# Redesigning an antibody Fv against a 4-fold beta flower protein

The starting design is an antibody Fv modelled against a 4-fold beta flower protein from Sediminibacterium. Every structure here is a prediction, and every outcome is computed from those structures, not measured.

Target: MHALYNHSGELIAYQYQNALVHPENMQVLGLVLGNCVFDQRARVLGKLFQQKVYNLSGEVLASKADESMPIPDDLDTAGIIQEAWKILVLIKDHSCAWVTAKTSWAPYSLAELIYAF

Starting Fv: VH: EVQLVESGGGLVQPGRSLTLSCGASGFTFSRSGMHWVRQAPGKGLEWVSGISGILGTTGYADSVKGRFIISRDNAKNSLYLHMRSLTAEDTALYYCAKAQLSSSGTSLYIDYWGQGTLVTVSS VL: QSVLTQPPSVSAAPGQKVAISCSGSTSNKNLLGVSWYQQFPGTAPKLLLYDNSKRPSGIPDRFSGSKSGTSATLGITGLQTGDEAVYFCSTWDINLKVFLFGGGTKLTVL

This is the structural model for those sequences.
Amino acid sequence: MHALYNHSGELIAYQYQNALVHPENMQVLGLVLGNCVFDQRARVLGKLFQQKVYNLSGEVLASKADESMPIPDDLDTAGIIQEAWKILVLIKDHSCAWVTAKTSWAPYSLAELIYAF
Amino acid sequence: EVQLVESGGGLVQPGRSLTLSCGASGFTFSRSGMHWVRQAPGKGLEWVSGISGILGTTGYADSVKGRFIISRDNAKNSLYLHMRSLTAEDTALYYCAKAQLSSSGTSLYIDYWGQGTLVTVSS
Amino acid sequence: QSVLTQPPSVSAAPGQKVAISCSGSTSNKNLLGVSWYQQFPGTAPKLLLYDNSKRPSGIPDRFSGSKSGTSATLGITGLQTGDEAVYFCSTWDINLKVFLFGGGTKLTVL
Repeated sequence: MHALYNHSGELIAYQYQNALVHPENMQVLGLVLGNCVFDQRARVLGKLFQQKVYNLSGEVLASKADESMPIPDDLDTAGIIQEAWKILVLIKDHSCAWVTAKTSWAPYSLAELIYAF
Repeated sequence: EVQLVESGGGLVQPGRSLTLSCGASGFTFSRSGMHWVRQAPGKGLEWVSGISGILGTTGYADSVKGRFIISRDNAKNSLYLHMRSLTAEDTALYYCAKAQLSSSGTSLYIDYWGQGTLVTVSS
Repeated sequence: QSVLTQPPSVSAAPGQKVAISCSGSTSNKNLLGVSWYQQFPGTAPKLLLYDNSKRPSGIPDRFSGSKSGTSATLGITGLQTGDEAVYFCSTWDINLKVFLFGGGTKLTVL
């Protein structure tokens, strides 16, 4: 399982297989398929490329840790996979628009993009 | 300084429509989630609806789903609540509320409230 | 259908302390950190605490918060007559995308 961090180095999500999960409650909040990043409603948010998540404008939203962390013994991995399937069946096209990667960060993080209501 | 100013409340008959407005200033409106929270006279707080800043994703309480529509105009720093098919149960003081997400996403909370606009639904 | 349950009222004398509980459904793991709001009669609510225990600027440290299991607690020490208000707990359900509010607790300072 890999951690995702914001610009300040704070933990904002994990990636388990293709699923993006909330760091505290492990709620599946998105998917990564073919380097495309999708939210719970199968909307394209951007790309995961070279350990960084980019928005559709090519600005950085998160950095992904190179090192995997151990899966907690009490983690419901079957539940995560089941919830990820609910999003996967909504995705009709696994392709996403080309994104020119920038070095600049977006004025908001991946957490703000997905969670800021 | 953050300011939220609601308007558009009033007395309306059951079955009629009303639109509430909230003018916002003192923060980056387009990045902030915005909410309507109501309080019936002498009662507690009831969340009505919210809209995210960046994606514009909307949410509604079950009691208003299908009747109310939340919207925002980021160019005018304005939040709206379009209310249709009003009933007496919608009588309340309606607050405009600004949400704040903690940087880690572990907490979403209302950091600023307006003073409210009163909606009275009565025949 | 998560519900936040608060006692309807609590009371204590000036200088004393109180705790106000906020109990959530044990089945709802999707709730974020709890926030607390103070509301005086005829005024809008005001943020008191967020993320279970964090104080915004201007809130004195005699207001404290904690979370244990399915329950959050607002603690107020050194009670003052000016603390007489209704206190609401709230949390966001990240899956259903709704704010939940407790019913409010009326604090009386006798």

H: and L: mark heavy- and light-chain residues, numbered sequentially along each chain. Unprefixed residues belong to the target.

The Fv gathers around the target's C-terminal Phe117, which touches H:His35, H:Ser52, H:Thr57, H:Leu108, L:Trp92 and L:Lys97. CDR-H2 also lies against Leu113 and Arg43, CDR-H3 reaches Glu10 and His22, and CDR-L3 covers Gln27, Leu29 and Tyr115.

## H:R31Y/H:L108Y/L:V34P/L:K97M

The model has binding moving upward with these four replacements, which all carry forward.

H:Tyr108 keeps leucine's contact with Phe117, hydrogen-bonds to that residue's backbone and reaches Ala116. L:Met97 gives up lysine's hydrogen bond to Gln40 and lies against Ala116 and Phe117, a nonpolar pair suited to an uncharged chain. H:Tyr31 rests on Pro107, losing arginine's salt bridge to Glu112, while L:34 has no lasting contact either way. Better enclosure of the target's tail may explain the gain, though no replacement is isolated.

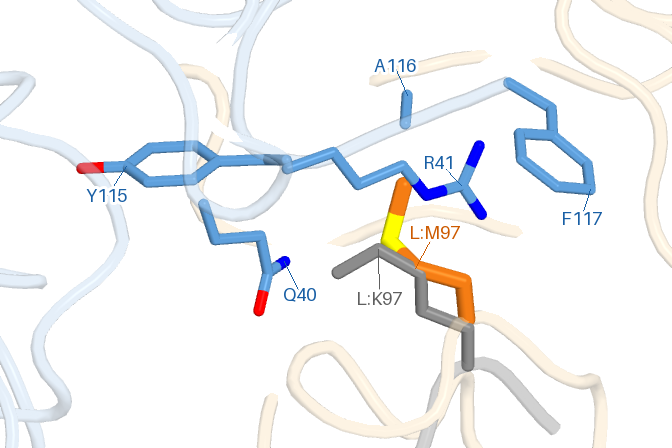
L:K97M near Gln40, Ala116 and Phe117, with the old side chain gray, the new one orange and target residues blue. Dashes in these pictures mark polar contacts in a single prediction; the discussion ignores those that don't recur across predictions.

## H:S52Y

Given H:S52Y, the Fv will likely bind far worse than the best design so far. The small CDR-H2 serine sits directly against Phe117, and with tyrosine the model finds no reliable pose. There is probably no room for another ring here.

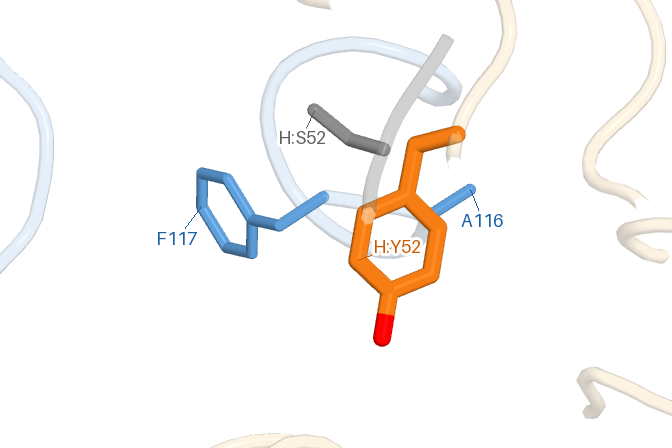
H:S52Y beside Ala116 and Phe117.

## H:I54L/H:L55W

This CDR-H2 pair is likely a major setback. H:Ile54 touches Tyr108, Glu112 and Leu113, whereas leucine keeps only Leu113. H:Trp55 leaves Leu113 for Arg43 and Leu45, and H:Tyr108 loses its hydrogen bond to Phe117. Both positions remain hydrophobic, which suggests that shape matters against this helical patch.

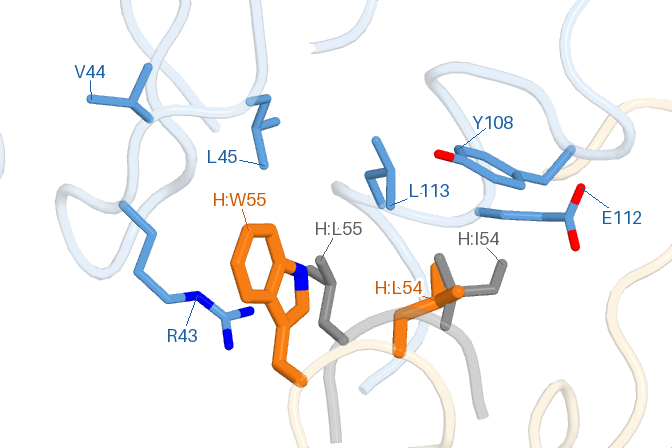
H:I54L/H:L55W with Arg43, Leu45, Tyr108, Glu112 and Leu113.

## H:G50Y/H:T58S/H:S104K/H:Y108V

This mutant is predicted to reduce affinity. H:Val108 still touches Phe117 but loses tyrosine's hydrogen bond and its reach to Ala116. H:Ser104 rested on Glu10, which lysine only brushes despite its opposite charge. H:Tyr50 and H:Ser58 make glancing contacts.

H:His35, H:Ser52 and H:Thr57 all lose Phe117, while H:Ala99 and H:Leu101 pick it up. The ring's pocket seems rearranged, though the responsible replacement is unclear.

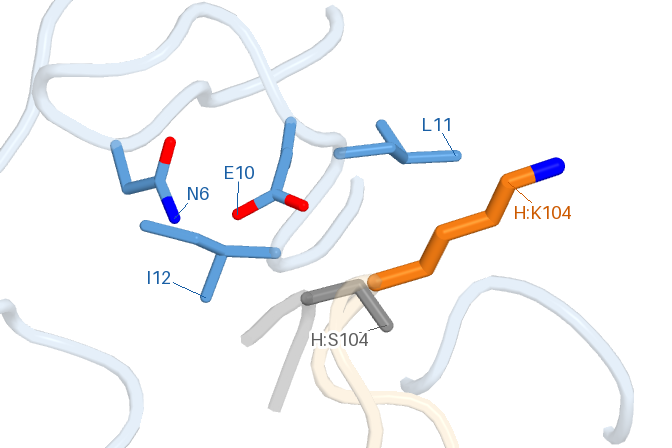
H:S104K near Asn6, Glu10, Leu11 and Ile12.

## L:I94A

In the model, L:I94A lowers binding relative to the best design so far. Alanine retains the backbone hydrogen bond to Gln40 and the contact with Tyr115, but no longer reaches Leu29. A methyl group appears too small to cover this hydrophobic spot.

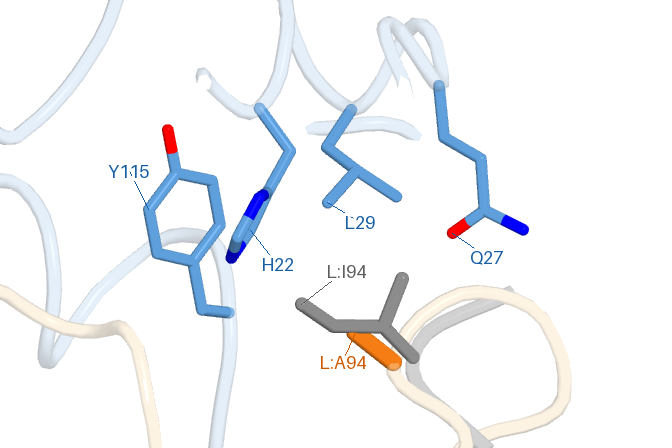
L:I94A with His22, Gln27, Leu29 and Tyr115.

## H:T57S/H:S104Q/L:L31E/L:I94E

With these replacements, the Fv is expected to bind much less well, and no pose is dependable. Previously, H:Thr57 hydrogen-bonded to Arg43 and touched Phe117, H:Ser104 met Glu10, and L:Leu31 grazed Glu24.

L:Glu94 would put a charge against Leu29 and Tyr115, and L:Glu31 would bring one acid near another. Either could hurt, but the four effects cannot be separated.

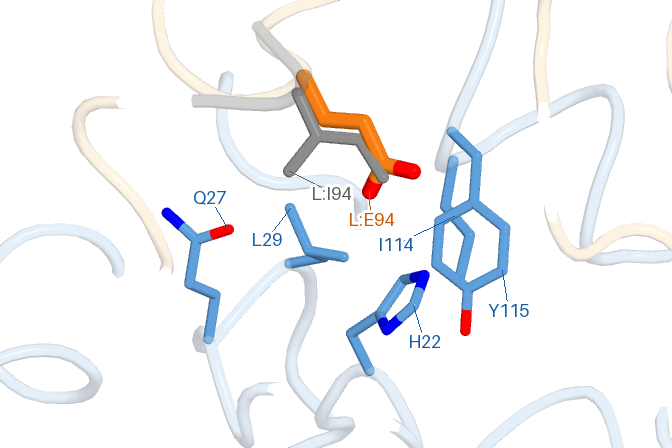
L:I94E laid onto the earlier design's pose, near His22, Leu29 and Tyr115.

## H:T58N/L:N95R

This pair is a predicted improvement and becomes the best design so far. The contacts do not readily explain why. H:Asn58 skims Arg41 and Phe117, much as threonine skimmed Phe117. L:Asn95 only grazed Gln27 and Gln40, and its arginine replacement lands near Lys86, a like charge. H:Thr57 also trades its hydrogen bond with Arg43 for a packing contact.

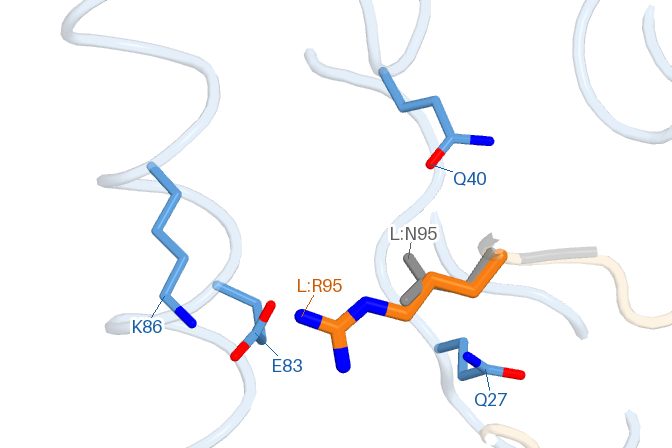
L:N95R among Gln27, Gln40, Glu83 and Lys86.

## L:G33P

L:G33P is predicted to enhance affinity and is kept. Glycine scarcely met Glu24, and proline has no persistent target contact, but the neighbors shift. L:Leu32 leaves His22, Glu24 and Asn25, while L:Lys29 gains a backbone hydrogen bond to Asn25 and rests on Gln27. H:Thr106 picks up Glu24.

Proline restricts the backbone, so it may hold CDR-L1 in a more useful shape. In this model, L:Arg95 also hydrogen-bonds to Gln27 and forms a salt bridge with Glu83.

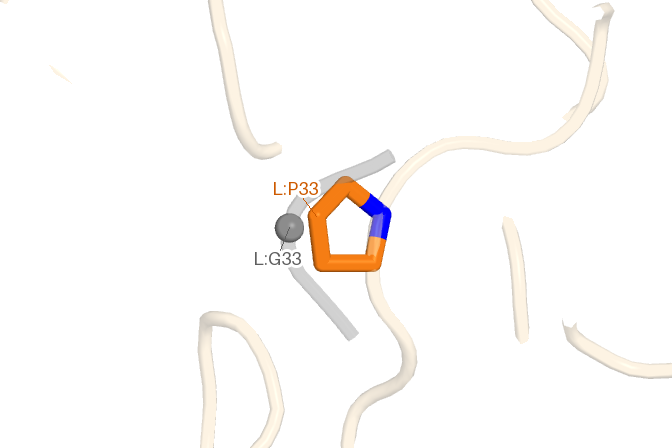
L:G33P, with no target residue close enough to draw.

## H:G56N/L:I94L

Modelled binding moves neither up nor down to speak of, so the best design so far stands. H:56 only brushes Arg43, whether glycine or asparagine. L:Leu94 keeps isoleucine's contacts with His22, Leu29 and Tyr115 and its backbone hydrogen bond to Gln40, while adding Asn25. An equally large hydrophobic group seems to do the same job.

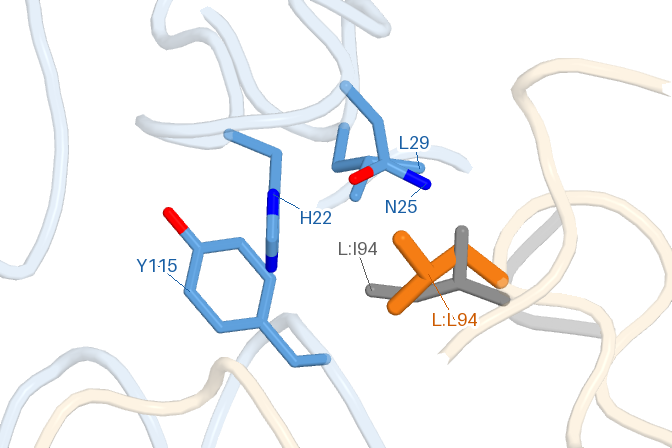
L:I94L with His22, Asn25, Leu29 and Tyr115.

## L:N30G

An Fv carrying L:N30G will likely bind far worse. The asparagine lies against Gln27, and glycine loses that contact. L:Lys29 also lets go of Gln27, and backbone hydrogen bonds from H:Leu55 to Arg43 and H:Gly105 to His22 disappear. Such scattered losses suggest that a more flexible CDR-L1 unsettles the whole Fv's seating.

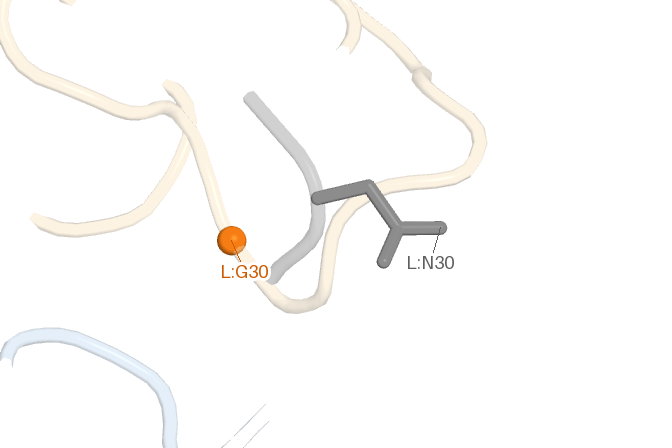
L:N30G, with the old binder laid onto the new pose and no target residue near enough to draw.

## H:G50N/L:I94R

This mutant is likely a large step back, and the model cannot place it with confidence. Arginine would force a long, charged chain into L:Ile94's site on His22, Leu29 and Tyr115. H:Asn50 adds bulk where glycine just grazed Phe117. Either could be responsible.

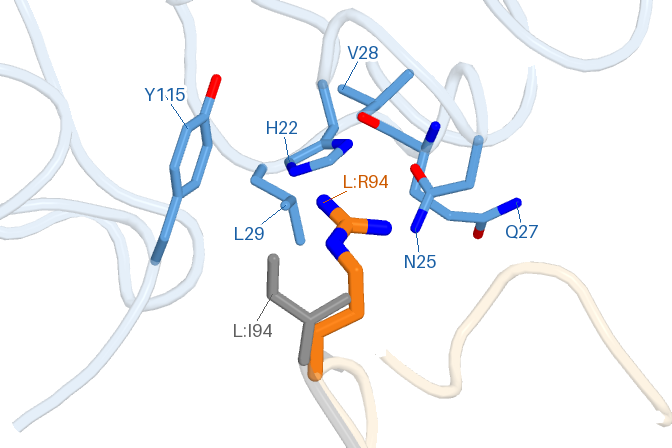
L:I94R laid onto the earlier design's pose, near His22, Gln27, Leu29 and Tyr115.

## H:G105L/H:Y108F/L:W92F/L:R95H

These replacements are predicted to cut affinity sharply, leaving no trustworthy pose. All four sites previously made hydrogen bonds: H:Gly105 to His22, H:Tyr108 to the Phe117 backbone, L:Trp92 to the Tyr115 backbone, and L:Arg95 to Gln27 and Gln40.

The phenylalanines stay aromatic but lack side-chain donors. Histidine is shorter and mostly neutral, a poor substitute in the Glu83 salt bridge, and leucine may strain or crowd CDR-H3. Their individual costs are unknown.

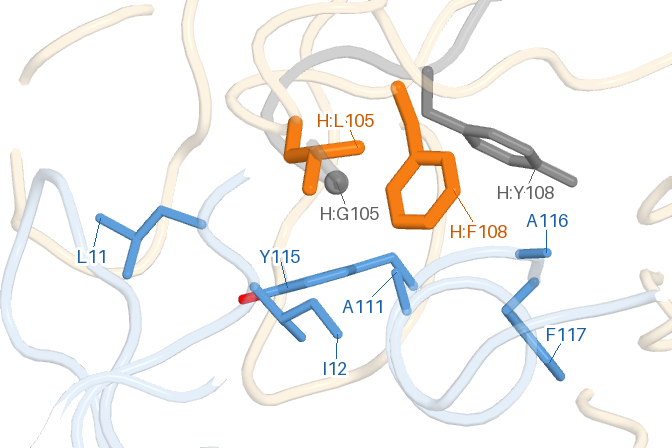
H:G105L/H:Y108F near Leu11, Ile12, Tyr115, Ala116 and Phe117.

## L:S53N/L:I94L

Computed binding stays about level with the best design so far, and neither replacement is kept. L:53, in CDR-L2, makes no stable target contact as serine or asparagine. L:Leu94 again covers isoleucine's patch and adds Asn25.

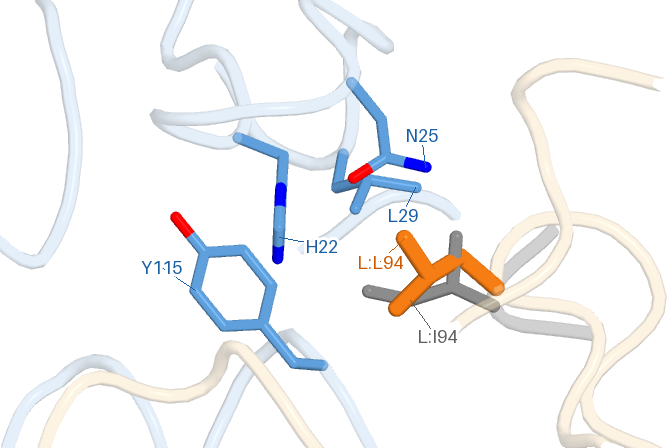
L:I94L beside His22, Asn25, Leu29 and Tyr115.

## L:I94L

Given L:I94L alone, the Fv will likely bind no differently, so isoleucine stays. The original contacts persist, and Asn25 gains both a touch from leucine and a backbone hydrogen bond from L:Leu31. Those extras bring no evident benefit, and the accompanying H:G56N and L:S53N now look roughly neutral too.

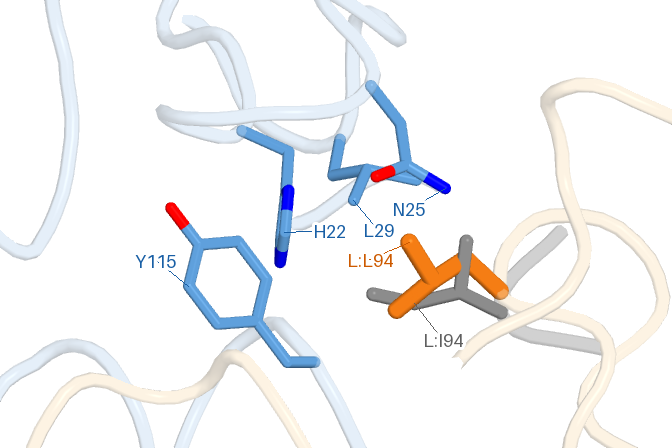
L:I94L against His22, Asn25, Leu29 and Tyr115.

## What this target wants

The best design overall carries H:R31Y/H:T58N/H:L108Y/L:G33P/L:V34P/L:N95R/L:K97M. Its modelled interface is confident, and it is predicted to bind far better than the start.

Final Fv: VH: EVQLVESGGGLVQPGRSLTLSCGASGFTFSYSGMHWVRQAPGKGLEWVSGISGILGTNGYADSVKGRFIISRDNAKNSLYLHMRSLTAEDTALYYCAKAQLSSSGTSYYIDYWGQGTLVTVSS VL: QSVLTQPPSVSAAPGQKVAISCSGSTSNKNLLPPSWYQQFPGTAPKLLLYDNSKRPSGIPDRFSGSKSGTSATLGITGLQTGDEAVYFCSTWDIRLMVFLFGGGTKLTVL

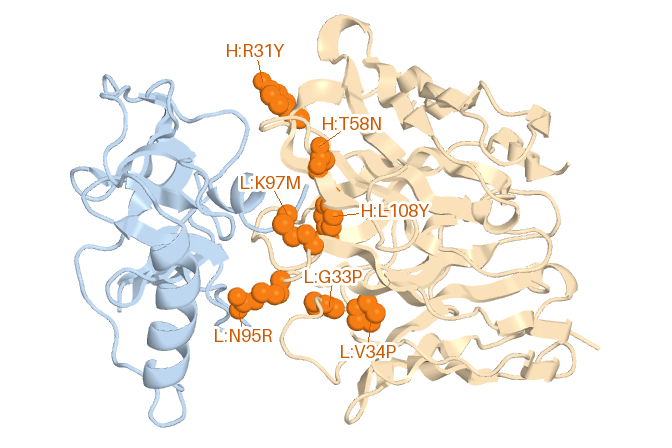
The final complex, with the target pale blue, the binder pale orange and side chains that differ from the start as orange spheres.

The predictions favor a close-fitting pocket around Ala116 and Phe117. H:Tyr108 and L:Trp92 supply rings that also hydrogen-bond to the target's backbone, L:Met97 adds nonpolar packing, and H:52 stays small. Beside the pocket, H:Ile54 and H:Leu55 fit Leu113, and H:Tyr31 covers Pro107 and Tyr108.

On the light chain, the models prefer isoleucine or leucine at L:94 over Leu29 and Tyr115, asparagine at L:30 against Gln27, and proline at L:33. L:Arg95 reaches Gln27 and Glu83, although its benefit is never isolated.

The clearest predicted hazards are a bulky ring at H:52, glycine at L:30, alanine at L:94 and the H:I54L/H:L55W pair. Charge at L:94, added bulk at H:50 and removal of the pocket's hydrogen-bond donors also look risky, though that evidence comes only from combined replacements.